# A minibinder against the LprI N-terminal domain-containing protein

The starting design is a 91-residue helical minibinder that rests mainly on its helices 1 and 4. Its target is the lysozyme inhibitor LprI N-terminal domain-containing protein from the gill symbiont of Solemya pervernicosa, possibly just one domain of it.

Target sequence: MVSDYDARLAQEINEVSKEVDVFYGGLIETKESDRMYSKYKDKYIQIEVDIRSLLVQNKKRPLNSESSNVIEKTLNKWLKYKKAHSDTNAYKTGLAKIHRTRFTRHFSAMTAAEEAKKLTQKTN

Starting binder sequence: DDEEEEEFIKALARLLSKHFGVDESFFEAFVKAGDKDDDKLVIMLATMFRAQFGDGGDDDDDDDDDEIYKYLIRELIRIIREYIRRKKKKQ

The two are predicted to dock like this:
Amino acid sequence: MVSDYDARLAQEINEVSKEVDVFYGGLIETKESDRMYSKYKDKYIQIEVDIRSLLVQNKKRPLNSESSNVIEKTLNKWLKYKKAHSDTNAYKTGLAKIHRTRFTRHFSAMTAAEEAKKLTQKTN
Amino acid sequence: DDEEEEEFIKALARLLSKHFGVDESFFEAFVKAGDKDDDKLVIMLATMFRAQFGDGGDDDDDDDDDEIYKYLIRELIRIIREYIRRKKKKQ
Repeated sequence: MVSDYDARLAQEINEVSKEVDVFYGGLIETKESDRMYSKYKDKYIQIEVDIRSLLVQNKKRPLNSESSNVIEKTLNKWLKYKKAHSDTNAYKTGLAKIHRTRFTRHFSAMTAAEEAKKLTQKTN
Repeated sequence: DDEEEEEFIKALARLLSKHFGVDESFFEAFVKAGDKDDDKLVIMLATMFRAQFGDGGDDDDDDDDDEIYKYLIRELIRIIREYIRRKKKKQ
């Protein structure tokens, strides 16, 4: 059994994915010596709130434990990388590119799972 | 009808190609090979995703990425099973 397709949730997943991609794009374009954590603190908080909102919305739907687990893993990884940035007050380009790709995979999994539900509903 | 099943598999292949860069023909072959046996389908999908994502980024965070694959695969299997269930009711 799977939950029904939720177009609002799918749109929000895409929006948060773009926010994370913009975050890393801006970070990578910034000189490494200028990536002190304080410059990004508000952006980290904004994206954390948006990921938590995805998690809360997804948990309200029945039969969504797998998607909730994916969102929860994504939130934990965001918080882990935020803490690492705060602790070291730095973010090297090579590591930022790796982390950007990991988040792309996380959000792609969320989006693919939600959009795939659409395919089962077209046969009704 | 076999045409409806083929269209579903192709739509799913396009979706996965769009998000993960998977070759549509390769994915279609995998799903068709396993579509009558849920356990075989799980193994084939897991193998496909592991080949596409698991080997290139194996550092200290890759355990979380493996869990994302597992969750995606389980969700896709549920979706495929729901499609098959609805098709049986349609007869």

Binder helix 1 lies along the target from Ser108 to Leu119. Helix 4 runs beside it and also reaches the target helix bearing Glu66 and Val70, while its aspartate-rich beginning meets target Lys77, Lys80 and Arg102. All structures and binding effects here are computed, and none has been measured. Each variant is compared with the reference, meaning the best design up to that point.

## Along helix 4

The E75Q substitution replaces a binder glutamate that touches target Ala113 and forms a salt bridge with Lys117. Predicted binding is about the same, so the reference stays. Gln75 keeps the Ala113 contact without the bridge, suggesting that the charge pair contributes little.

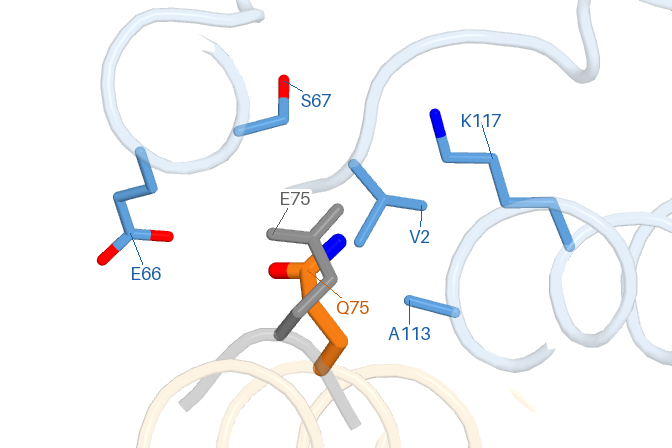
E75Q near target Ala113 and Lys117, with the old side chain gray, the new one orange and target residues blue. In every panel, a dashed line is a polar contact in that particular model; the text goes by what most predictions agree on, which may be fewer bonds.

Y83F removes the hydroxyl from a binder tyrosine that only grazes target Thr120. This is predicted to strengthen binding and becomes the reference. Phe83 has no steady target contact, so the benefit may be indirect: elsewhere, binder Asp55 gains a salt bridge to target Arg102, and binder Tyr69 a hydrogen bond to target Arg105.

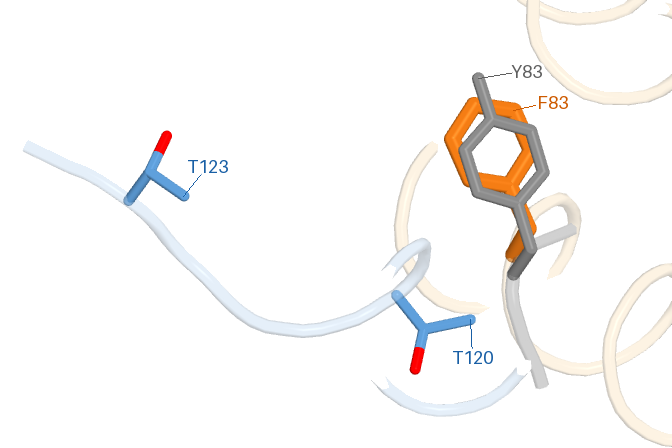
Y83F beside target Thr120 and Thr123.

D65E lengthens a binder aspartate that, in this reference, just brushes target Arg102. The prediction hardly moves, and Asp65 stays. Glu65 lies against Arg102 and hydrogen-bonds to target His106, so either acid seems to suit this basic patch.

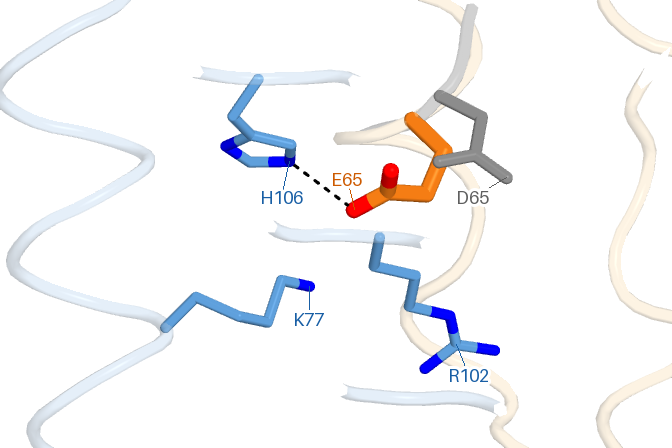
D65E with target Lys77, Arg102 and His106.

Binder Tyr71 contacts target Glu66, Ser67, Val70 and Ala113, and Y71W enlarges its ring. The variant is predicted to bind better and is carried forward. Trp71 retains those partners and adds target Ala109 and Met110. The broad indole probably fills the space between the two target helices more completely.

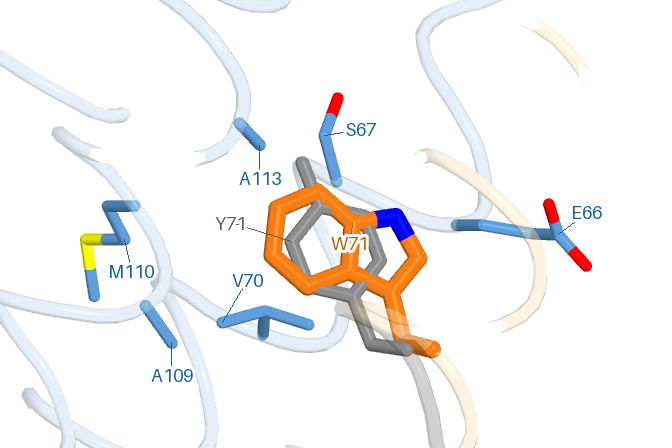
Y71W among target Glu66, Ser67, Val70, Ala109, Met110 and Ala113.

## Helices 1 and 3, and the end of helix 4

H19M changes a binder histidine that touches target Thr111 and Ala112 and has a backbone-mediated hydrogen bond with Ser108. It is predicted to weaken binding and is dropped. Met19 touches all three residues but loses the hydrogen bond, and neighbouring binder Phe20 leaves target Ala109. The polar ring may seat this part of the helix better than a flexible chain.

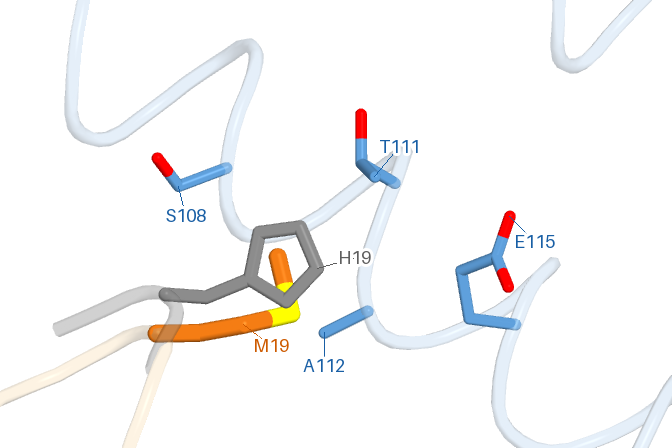
H19M alongside target Ser108, Thr111, Ala112 and Glu115.

F8A trims a binder phenylalanine resting against target Leu119 and Thr120. Predicted binding improves, making this the reference. Ala8 still touches Leu119, and binder Arg86 gains a hydrogen bond to the backbone of target Thr120. The ring may have been crowding this end of the interface.

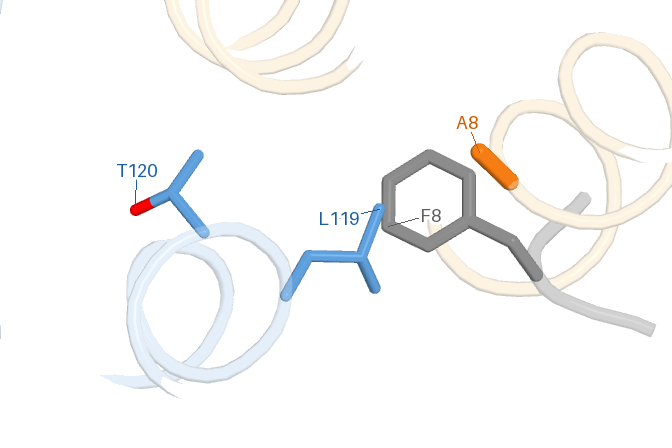
F8A next to target Leu119 and Thr120.

Binder Arg86, which also touches target Thr120 and forms a salt bridge with Asp4, is changed in R86N. Binding is predicted to be essentially unchanged, and arginine is retained. Asn86 makes no lasting target contact, so these peripheral interactions appear dispensable.

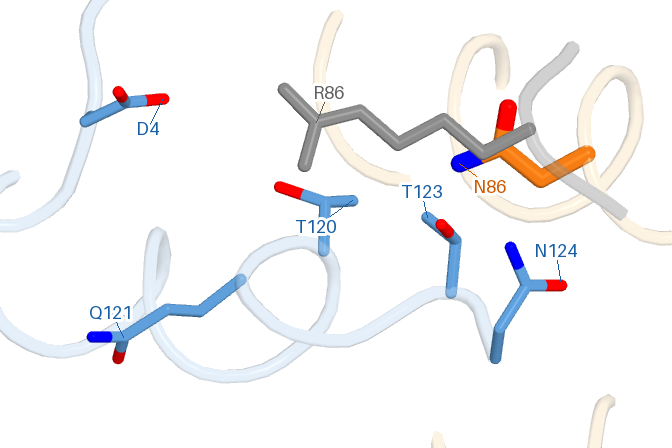
R86N near target Asp4, Thr120 and Thr123.

In helix 3, F53N replaces a binder ring that lies against target Arg105, a pairing that includes a backbone hydrogen bond. The variant is predicted to bind worse and is set aside. Asn53 keeps only the hydrogen bond, which suggests that the aromatic surface against the arginine matters.

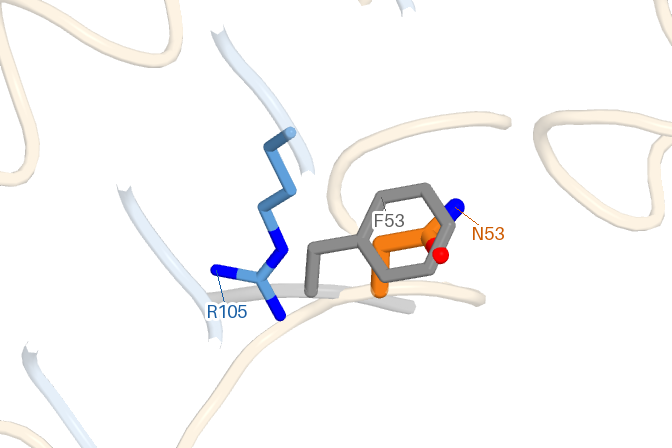
F53N beside target Arg105.

R86S puts a still smaller residue in place of the binder arginine that engages target Asp4 and Thr120. There is no real predicted change, and the reference stands. Ser86 only skims target Thr123, again implying that this position contributes little.

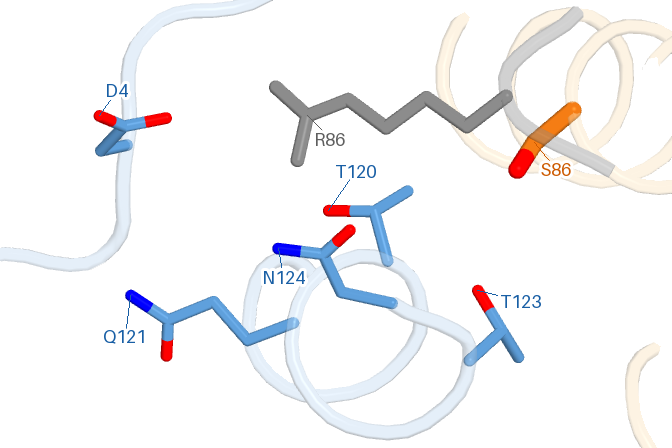
R86S near target Asp4, Thr120 and Thr123.

## The hydrophobic face and its borders

L76V shortens a binder leucine in marginal contact with target Ala116. Predicted binding weakens, so leucine stays. Val76 has no steady target contact, but so small a loss hardly explains the result. Valine's lower helix propensity, or poorer packing inside the binder, could be responsible.

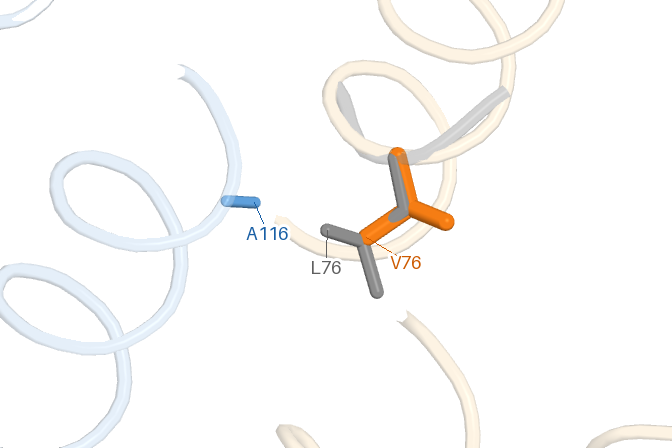
L76V opposite target Ala116.

Binder Leu15 covers target Ala112, Glu115 and Ala116, and L15D makes it acidic. The variant is predicted to bind far worse and is discarded. Asp15 holds none of those contacts, and binder Phe20 loses target Arg105, Ser108 and Ala109. A carboxylate facing alanines and a glutamate probably pays for both desolvation and repulsion, unseating helix 1.

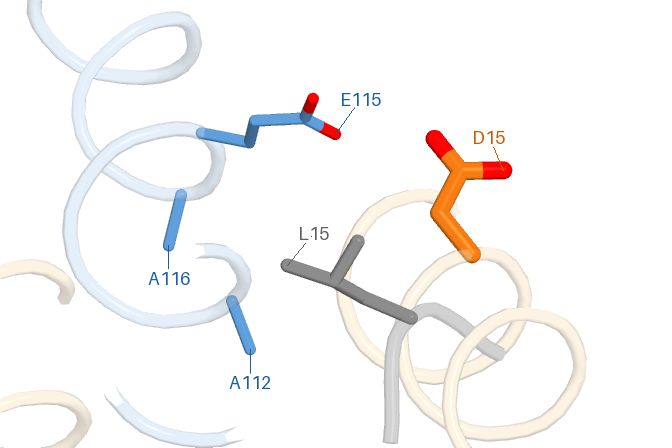
L15D facing target Ala112, Glu115 and Ala116.

E82Q neutralizes a binder glutamate touching target Val2 and Thr120. Predicted binding stays level, and the substitution is not kept. Gln82 hydrogen-bonds to the backbone of Val2, while binder Arg86 loses its hold on Thr120, which may amount to an even trade.

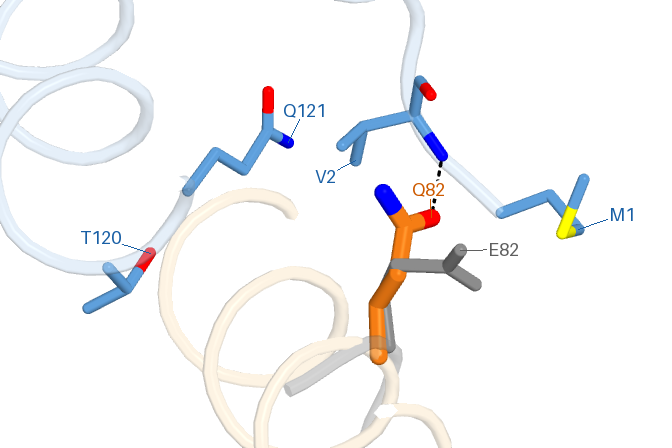
E82Q near target Val2 and Thr120.

W71I replaces the binder indole that spans target Glu66, Ser67, Val70, Ala109, Met110 and Ala113. A large loss of binding is predicted, and tryptophan remains. Ile71 touches only target Glu66, Asn69, Val70 and Lys73, all on one helix. Hydrophobicity alone seems insufficient without the reach to bridge both helices.

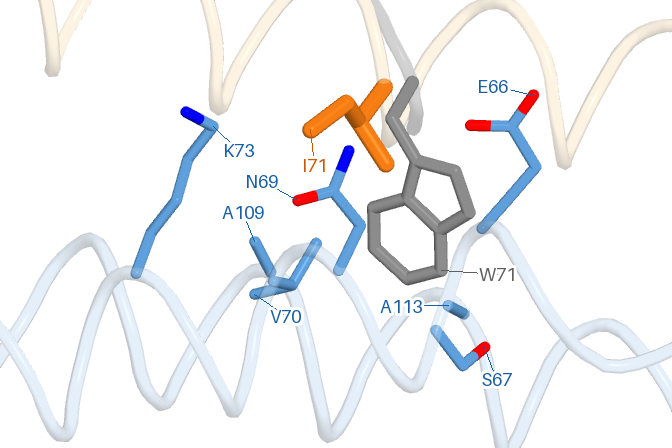
W71I among target Glu66, Val70, Lys73, Ala109 and Ala113.

Next door, binder Leu72 sits against target Ala109 and Ala113, and L72Y makes it aromatic. This is predicted to weaken binding severely and is rejected. The complex cannot be modelled with confidence, so there are no new contacts to interpret. Plausibly, the close approach to these alanines leaves no room for tyrosine.

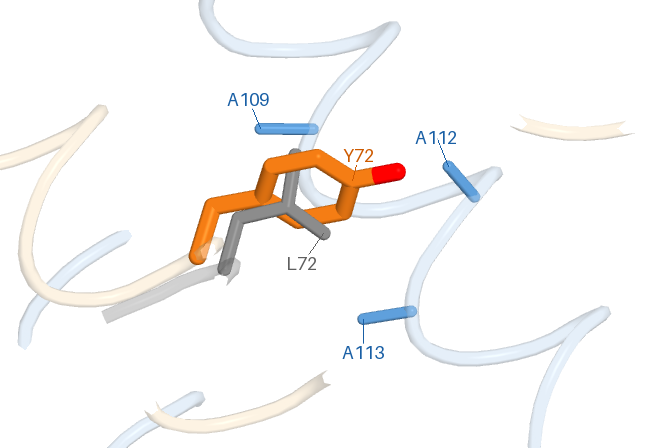
L72Y with target Ala109, Ala112 and Ala113.

D65V removes a binder carboxylate that now forms a salt bridge with target Arg102 and a hydrogen bond with His106. Binding is predicted to weaken, so aspartate is kept. Val65 makes only glancing contact with target Arg102, Arg105 and His106. Since glutamate was tolerated, the acidic group probably matters more than its exact reach.

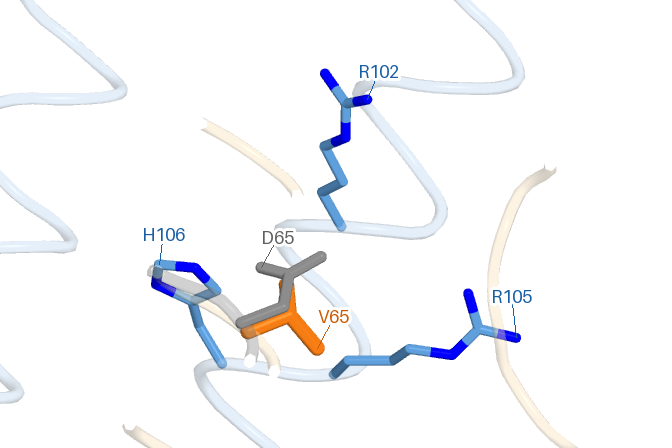
D65V beside target Arg102, Arg105 and His106.

## Around target Ala113 to Lys117

In the current reference, binder Glu75 sits near the like-charged target Glu66, and E75A removes that charge. The variant is predicted to bind much worse and is not adopted. Ala75 scarcely reaches target Ala113, while binder Leu12 loses target Ala116, and binder Phe20 and Phe53 lose their packing against target Arg105. Given the earlier neutral result with glutamine, a long polar side chain may help hold the pose.

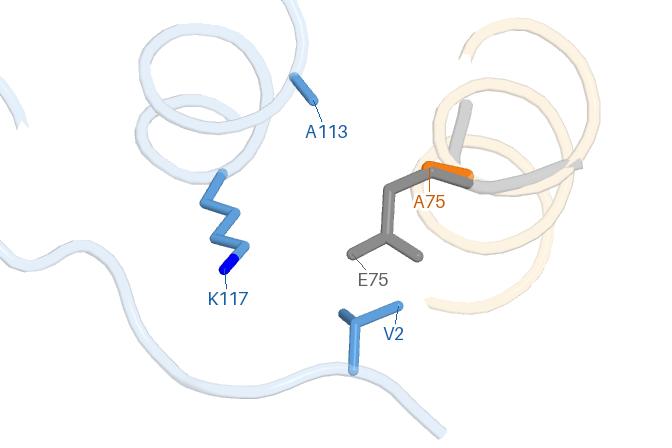
E75A near target Val2, Ala113 and Lys117.

K18H replaces a binder lysine that forms a salt bridge with target Glu115. Predicted binding is much the same, leaving the reference in place. His18 has no persistent target contact, so the bridge is probably worth little, as is common for solvent-exposed pairs.

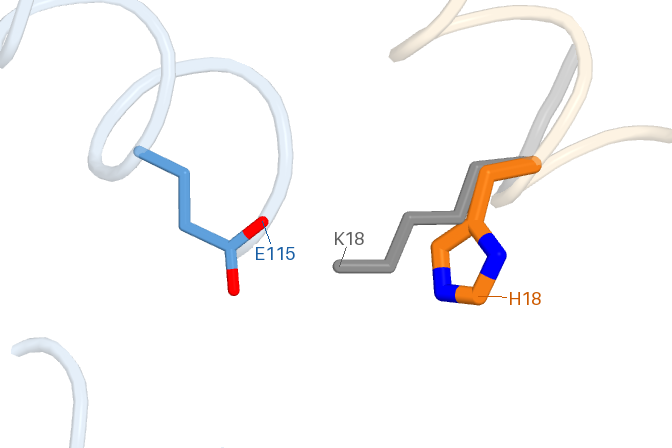
K18H beside target Glu115.

I79V takes a methyl group from a binder isoleucine touching target Val2, Ala116 and Lys117. It is predicted to strengthen binding and becomes the reference. Val79 keeps those contacts and adds target Leu119, while binder Glu75 gains target Ala113 and binder Lys90 gains target Thr123. The smaller residue may let helix 4 settle closer.

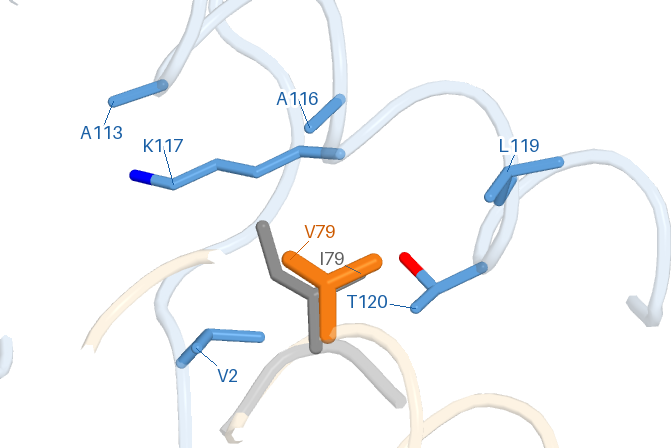
I79V among target Val2, Ala116, Lys117 and Leu119.

E75V places a branched hydrophobe where the binder glutamate touches target Ala113 and lies near Glu66. The variant is predicted to bind worse, and Glu75 stays. Val75 still touches Ala113, but binder Phe20 and Tyr69 lose target Arg105. This too fits a preference for length and polarity, though the local contacts do not explain it.

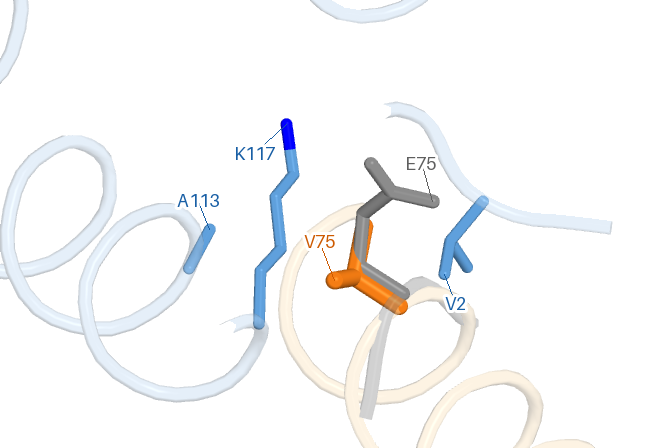
E75V near target Val2, Ala113 and Lys117.

## The whole interface

The best design is F8A+Y71W+I79V+Y83F. It is predicted to bind far better than the starting design, with a confidently modelled interface.

Final binder sequence: DDEEEEEAIKALARLLSKHFGVDESFFEAFVKAGDKDDDKLVIMLATMFRAQFGDGGDDDDDDDDDEIYKWLIRELIRVIREFIRRKKKKQ

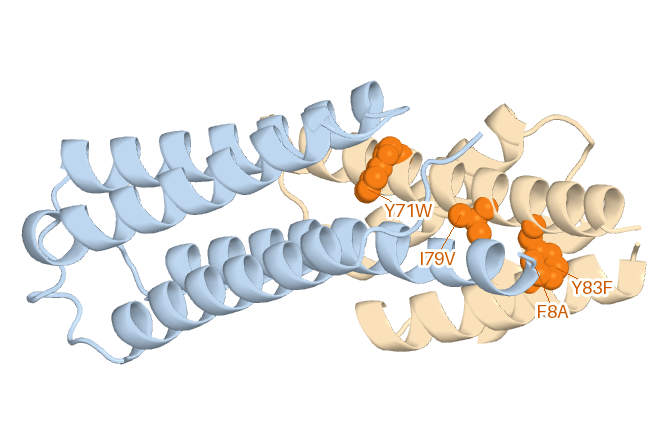
The final complex, with the target pale blue, the binder pale orange and side chains that differ from the start as orange spheres.

The predictions favor a closely fitted hydrophobic face over the target's alanine-rich helix. Binder Trp71 bridges from target Val70 to Ala109, Met110 and Ala113, with binder Leu15 and Leu72 covering the alanines and Leu76 alongside. Near target Leu119 and Thr120, the smaller binder residues Ala8 and Val79 are preferred, as is Phe83 over tyrosine.

Around that core, the predictions favor binder His19 by target Ser108, an aromatic ring at binder position 53 against target Arg105, and an acid at binder position 65 facing target Arg102 and His106. Binder position 75 appears to need a long polar residue, while positions 18, 82 and 86 tolerate the polar replacements tried.

The binder changes to avoid, on these predictions, are above all an acid at 15, an aliphatic replacement for the ring at 71, a bulky aromatic at 72 and alanine at 75. Valine at 65, 75 or 76 is also disfavored.